Scientist: The target is a gamma-glutamylcyclotransferase family protein from commelinid plants, possibly just one domain of it.

Its sequence is: MDRALVFVYGTLKRDFPNYGLIEDLIRSGDASFVAAARTAARLPLVVGPWGVPFLLPIPGSGQRVSGEIFAVSARGLTRIDDLEGTRRGHYERLPVAVIPSSGGGDEDDVAEAVEAEAYYAHRSYAAELWRRIGERGFEAYSEKEARGYVKRKDRPQDTTFLDHIRIFVSFPPQN

The starting minibinder, 63 residues long, is: SSRLLTGSEIFAKLRELGEEFYGKPLAEKEGIAEERAEELRKVANVDMVNRDMKVWMVFLRAK

Predicted complex (target, then binder):
Amino acid sequence: MDRALVFVYGTLKRDFPNYGLIEDLIRSGDASFVAAARTAARLPLVVGPWGVPFLLPIPGSGQRVSGEIFAVSARGLTRIDDLEGTRRGHYERLPVAVIPSSGGGDEDDVAEAVEAEAYYAHRSYAAELWRRIGERGFEAYSEKEARGYVKRKDRPQDTTFLDHIRIFVSFPPQN
Amino acid sequence: SSRLLTGSEIFAKLRELGEEFYGKPLAEKEGIAEERAEELRKVANVDMVNRDMKVWMVFLRAK
Repeated sequence: MDRALVFVYGTLKRDFPNYGLIEDLIRSGDASFVAAARTAARLPLVVGPWGVPFLLPIPGSGQRVSGEIFAVSARGLTRIDDLEGTRRGHYERLPVAVIPSSGGGDEDDVAEAVEAEAYYAHRSYAAELWRRIGERGFEAYSEKEARGYVKRKDRPQDTTFLDHIRIFVSFPPQN
Repeated sequence: SSRLLTGSEIFAKLRELGEEFYGKPLAEKEGIAEERAEELRKVANVDMVNRDMKVWMVFLRAK
């Protein structure tokens, strides 16, 4: 069974708010940790409404983004796609070139980029989100940023994820 | 207006409001926002305005 490489940079990282999904997949044999990694190219990583992290499909802007690579089965991808709302236009799962790090020692000579997939902010709002944030990106979604993360169940339930984005980008750009 | 504003038109009004508030202190922004919400309720679906304004006010108050 072929496995896809998924680069996670936000709440799905180990010890981050949504890692429980990845843990469940590991327990069922549907995922395994591969390595810490950074994007080969610069990409914008921003924090939007509810403390939610977004990787923007705007190559050449932002910074090289730190994250983690997981090998994921087809069943696992379906579960992650559901959480990320790909069918509802929340995120898009698209290619990303990443460079694994030697943090664990077993891959200390890995200098070549590998092709993985990441969940990017959907193209319908990504540019407006970049503008709203002031076109300044993070190198990483750290524990500090994660403290501001509001789980979906704790957000207003009578508005949608895309409603929240629309309202968030109604404000002028950050300085 | 002889018709209610759509969701897209409410969004345009929220964007105008954000631009109007540039540089103002938070308490002043909140007072103006409540006035504009009341005006919007006269020309738009009240539930839509209330839902959007609730979220909008949360984002306004965020650091």

Where is the site?

Colleague: It centres on a target helix, D163 to S170, and nearby loops. The binder faces it with helices 1 and 3. All structures and effects on binding here are computed, not measured. Each variant is compared with its parent, the best design so far.

Scientist: What do R15K in helix 1 and R51H in helix 3 do?

Colleague: Computed binding drops sharply. In the parent, R15 forms a salt bridge with target E128 and a hydrogen bond to the backbone of target V169, while R51 rests against target D158 and T159. Shorter side chains might not reach, but the variant cannot be placed reliably, and neither mutation can be singled out.

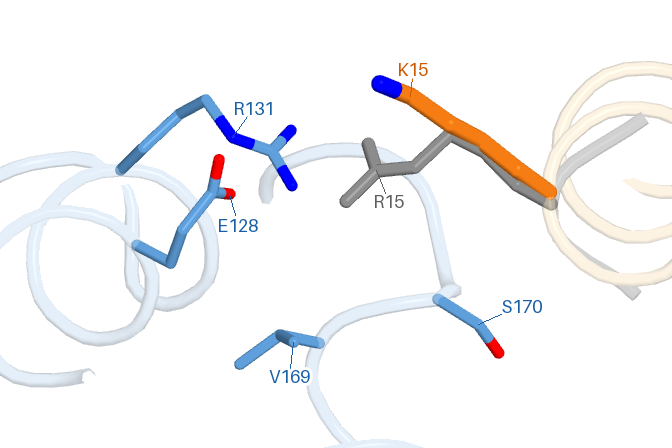
R15K is overlaid on the parent's pose, with the old side chain gray, the new one orange, and target E128, R131, V169 and S170 blue. Each close-up shows one of several predicted models, with close polar atoms joined by dashes; the description keeps to bonds found in a majority of the models.

Scientist: How about L14F in helix 1, with V55M and V58G in helix 3?

Colleague: That is a large predicted loss. The parent's L14 grazes target S170, V55 nestles among target P156, T159, H164 and I167, and V58 leans on target W50. The new contacts are uncertain. The larger residues may crowd the interface, while glycine removes a side chain and can destabilize a helix.

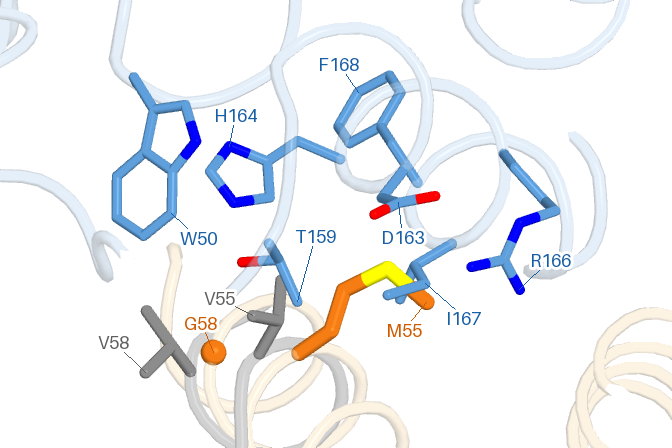
V55M and V58G are overlaid on the parent's pose near target W50, T159, H164 and I167.

Scientist: And V58I with K63Q, at the binder's tail?

Colleague: This variant comes out ahead in the prediction and becomes the parent. I58 still meets target W50, with more hydrocarbon to offer its ring. Q63 lies against target F171, where K63 had no lasting partner. Either mutation could account for the gain.

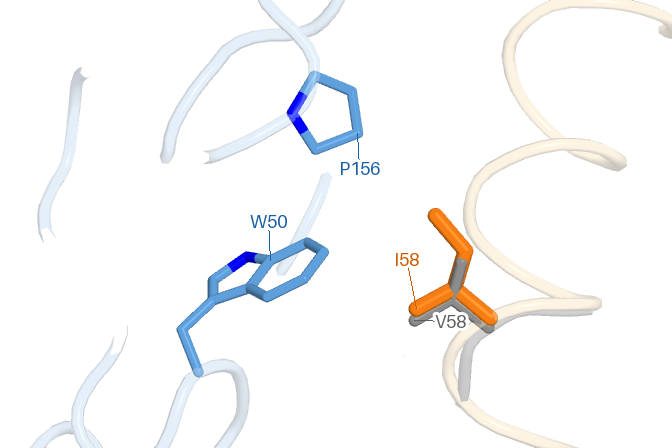
V58I is shown with target W50 and P156.

Scientist: What about F11V in helix 1, W56Q in helix 3, and Q63M?

Colleague: Predicted binding is greatly reduced, with no dependable placement. The parent's F11 covers target R166, V169 and S170. W56 presses on target I167 and F171 and hydrogen-bonds to S170, and Q63 also touches target F171. Losing two aromatic side chains may strip away too much packing, though the three effects cannot be separated.

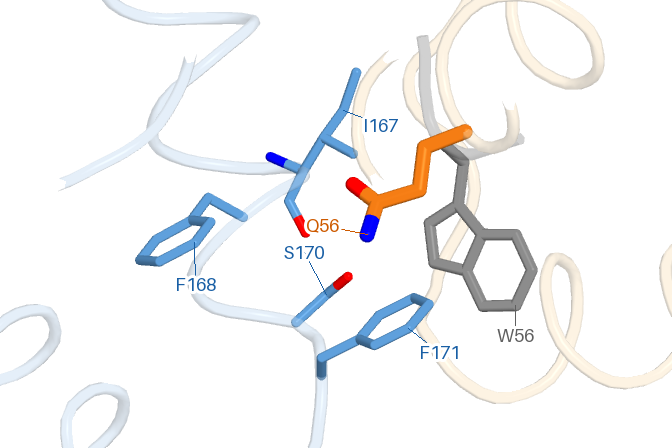
W56Q is shown with target I167, F168, S170 and F171.

Scientist: What happens with K54F and F59Y, both in helix 3?

Colleague: They come out far behind in the prediction, leaving the binder's position unclear. Phenylalanine cannot keep K54's salt bridge to target D158. F59 sits in a largely nonpolar pocket of target P49, W50, H164, I167, F168 and F171, where tyrosine's hydroxyl may lack room or a partner.

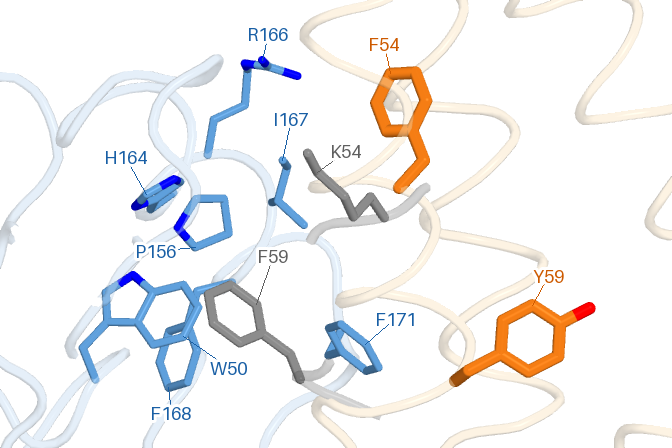
F59Y and K54F are overlaid on the parent's pose near target W50, P156, H164, I167, F168 and F171.

Scientist: And G7K, in helix 1?

Colleague: Computed binding goes up, and K7 is carried forward. Glycine makes no consistent contact, whereas lysine forms a salt bridge with target D163 and lies along target R166. Those contacts apparently outweigh the closeness of two positive charges.

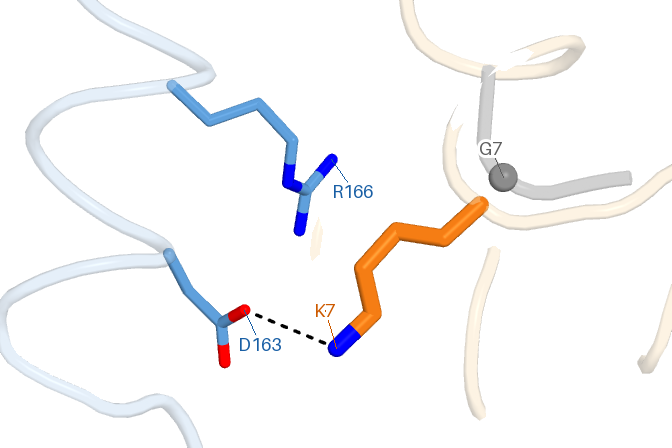
G7K is shown with target D163 and R166.

Scientist: What does F11Q do?

Colleague: It is predicted to be harmless but no improvement, so F11 stays. Glutamine gives up the ring's contacts with target V169 and S170, but remains against target R166 and hydrogen-bonds to its backbone, which may compensate.

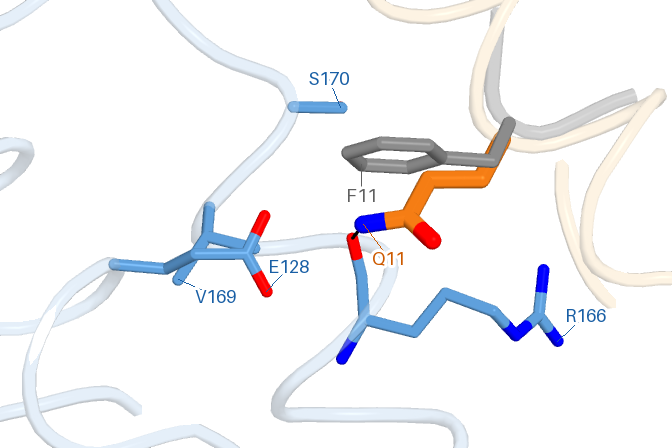
F11Q is shown with target E128, R166, V169 and S170.

Scientist: How does D52E, in helix 3, fare?

Colleague: It is a predicted loss. Both residues touch target I167, but D52 pairs with target R166, while E52 loses that salt bridge and sits near target D163. The extra carbon seems to trade attraction for repulsion.

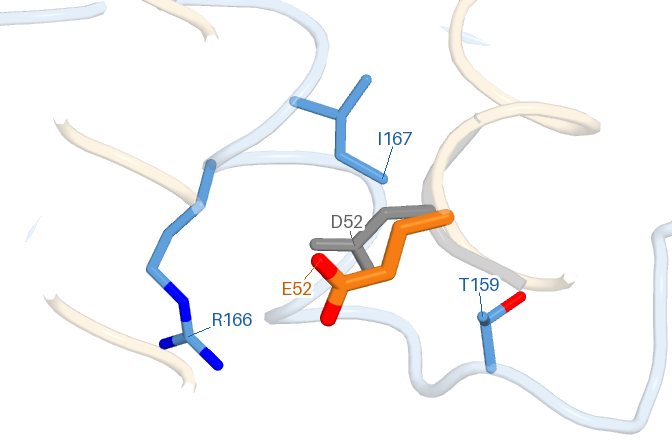
D52E is shown with target T159, R166 and I167.

Scientist: What about K7E, K54I and, in helix 3, L60F?

Colleague: Computed binding falls steeply, and no trustworthy arrangement emerges. The new residues cannot form the parent's salt bridges to target D163 and D158, and E7 might repel the former. L60 rests on target F171, where a bulkier ring may not fit. Any of these could contribute.

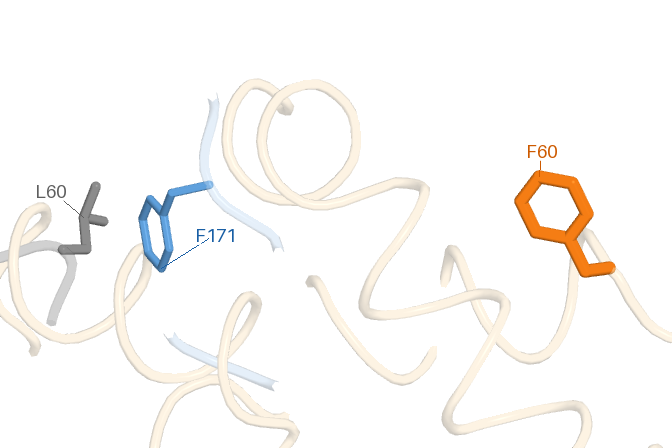
L60F is overlaid on the parent's pose beside target F171.

Scientist: And F59T alone?

Colleague: It is predicted to be very harmful. The variant has no reliable placement, but small, polar threonine probably cannot fill the pocket that F59 occupies between target W50, I167, F168 and their neighbours. Here the loss traces to one position.

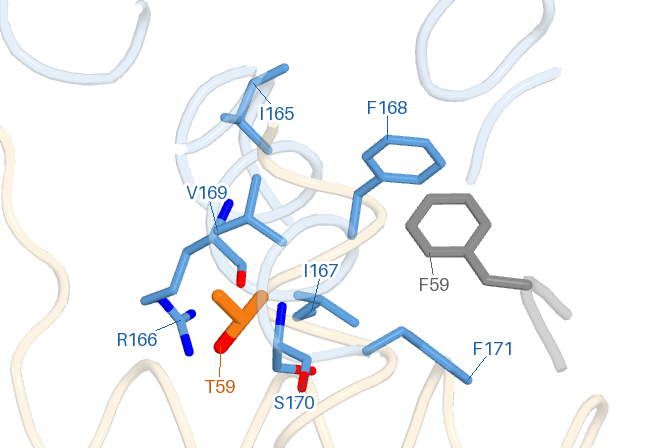
F59T is overlaid on the parent's pose beside target I165 through F171.

Scientist: What does W56F do?

Colleague: Predicted binding is improved, making this the parent. F56 keeps tryptophan's contacts with target I167 and F171, without the hydrogen bond to target S170. Elsewhere, binder F11 shifts from target S170 toward D163 and I167, and binder D52 loses its salt bridge. The smaller ring may let the helices settle more favorably.

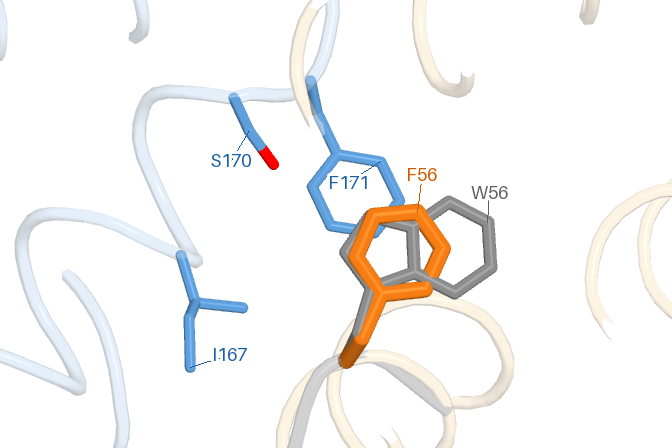
W56F is shown with target I167, S170 and F171.

Scientist: How about G31R in helix 2, with R51N and D52I?

Colleague: Together they give a predicted gain, and all three are kept. Position 31 has no stable target contact before or after. N51 still touches target D158 but loses arginine's hydrogen bond to its backbone. In this parent, D52 sits near negatively charged target D163, and I52 removes that repulsion while staying against target I167. That is a plausible cause, though no variant isolates it.

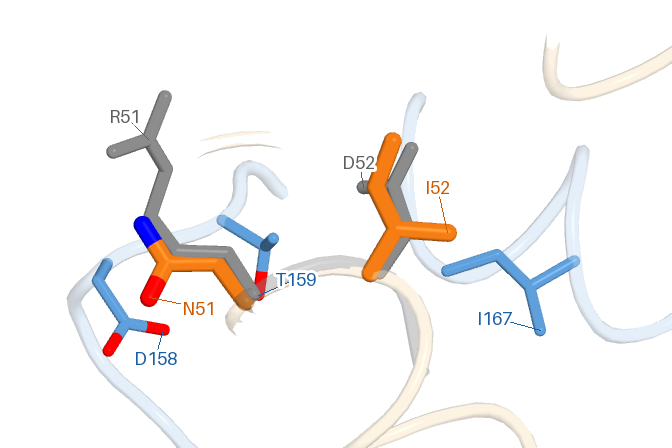
D52I and R51N are shown with target D158, T159 and I167.

Scientist: What about R15K by itself?

Colleague: Predicted binding is about unchanged, and R15 stays. Lysine only brushes target S170, losing the salt bridge to target E128 but also escaping the like charge of target R131. These effects may cancel. That casts suspicion on R51H in the earlier pair, although the parent was different.

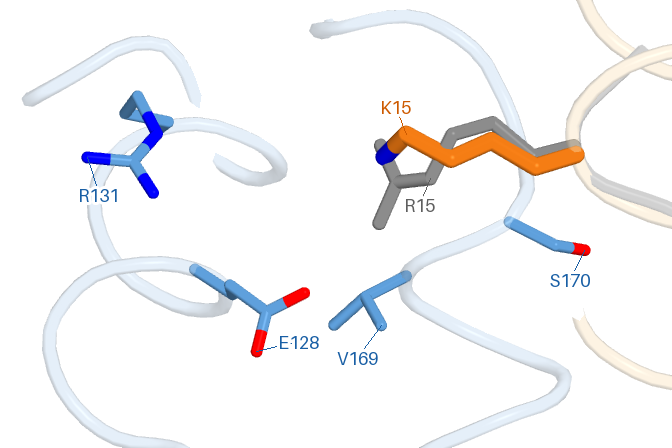
R15K is shown with target E128, R131, V169 and S170.

Scientist: And K54R?

Colleague: It comes out level in the prediction, so K54 remains. Both form a salt bridge with target D158, suggesting that either positive side chain serves.

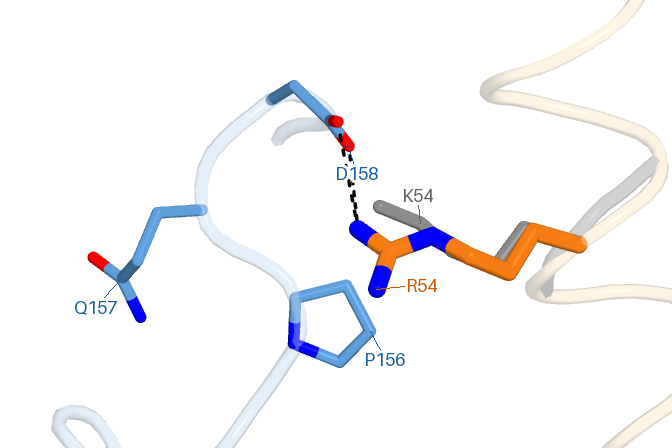
K54R is shown with target P156, Q157 and D158.

Scientist: What does M48R, in helix 3, do?

Colleague: Computed binding hardly moves, and M48 is retained. Neither side chain steadily engages the target, which probably explains the tolerance.

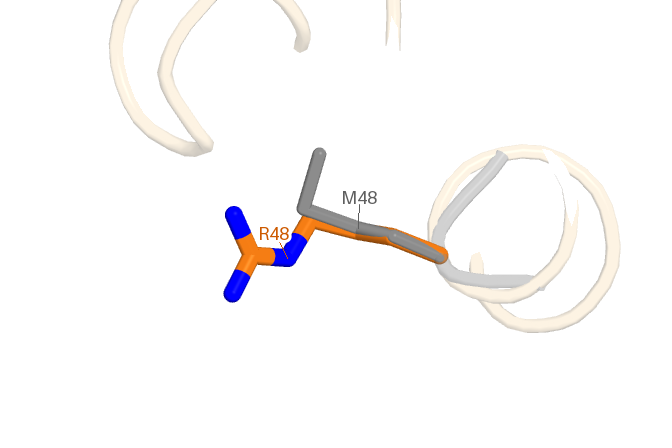
M48R is shown with no target residue close enough to draw.

Scientist: How does F56Y fare?

Colleague: It is predicted to be neutral, so F56 stays. Both rings lie against target I167 and F171, and the hydroxyl seems to add little.

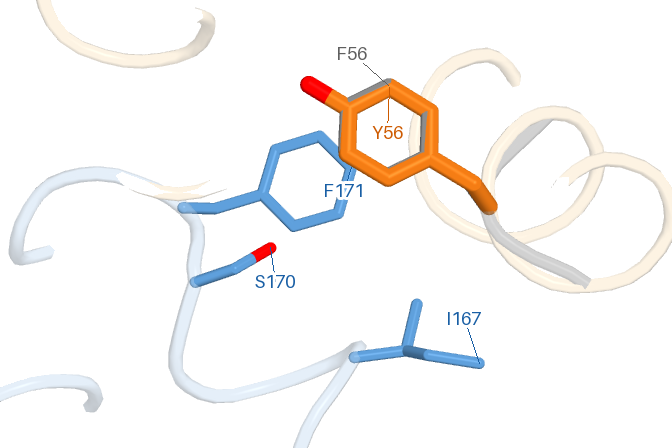
F56Y is shown with target I167, S170 and F171.

Scientist: And G18I, in helix 1?

Colleague: There is no clear predicted gain or loss, and G18 remains. Glycine skims target S170 and P172, while isoleucine sits against target S170 and F171. The contacts do not explain why the added packing brings no benefit.

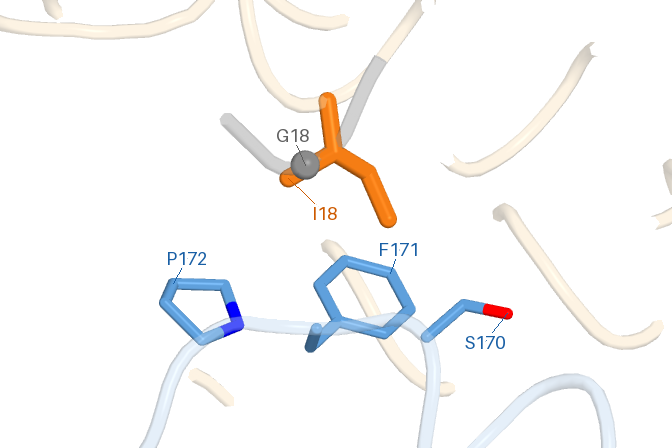
G18I is shown with target S170, F171 and P172.

Scientist: Which design ranks best overall?

Colleague: The one carrying G7K, G31R, R51N, D52I, W56F, V58I and K63Q. It comes out far ahead of the start in the prediction, with a confidently modelled interface.

Its sequence is: SSRLLTKSEIFAKLRELGEEFYGKPLAEKERIAEERAEELRKVANVDMVNNIMKVFMIFLRAQ

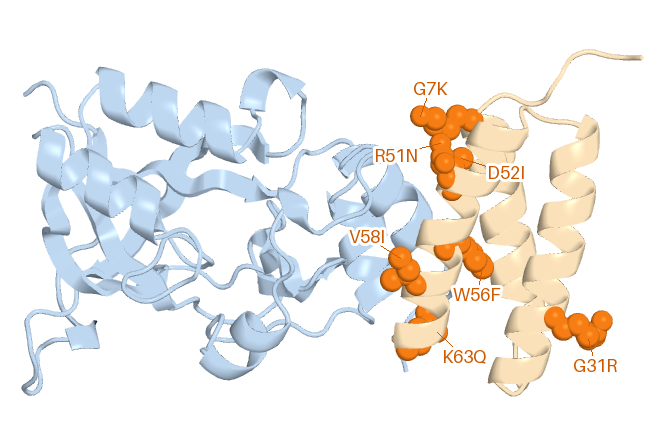
The final complex shows the target in pale blue, the binder in pale orange, and side chains that differ from the start as orange spheres.

Scientist: So what does this target want from a binder?

Colleague: The predictions favor a nonpolar face on helix 3. F59 fills the target's pocket, and an aromatic residue at 56 covers target I167 and F171, with phenylalanine or tyrosine preferred to tryptophan. Binder I52, V55, I58 and L60 complete that face, though their separate contributions are unresolved. Around it, the predictions favor lysine at 7 for target D163 and accept lysine or arginine at 54 for target D158. Binder positions 11, 15, 18 and 48 each tolerate the one substitution tried alone.

The clearest things to avoid are a small polar residue at 59 and glutamate at 52. Combinations that remove the salt bridges at 7 or 54, or cut down the nonpolar face, also fare poorly in the predictions.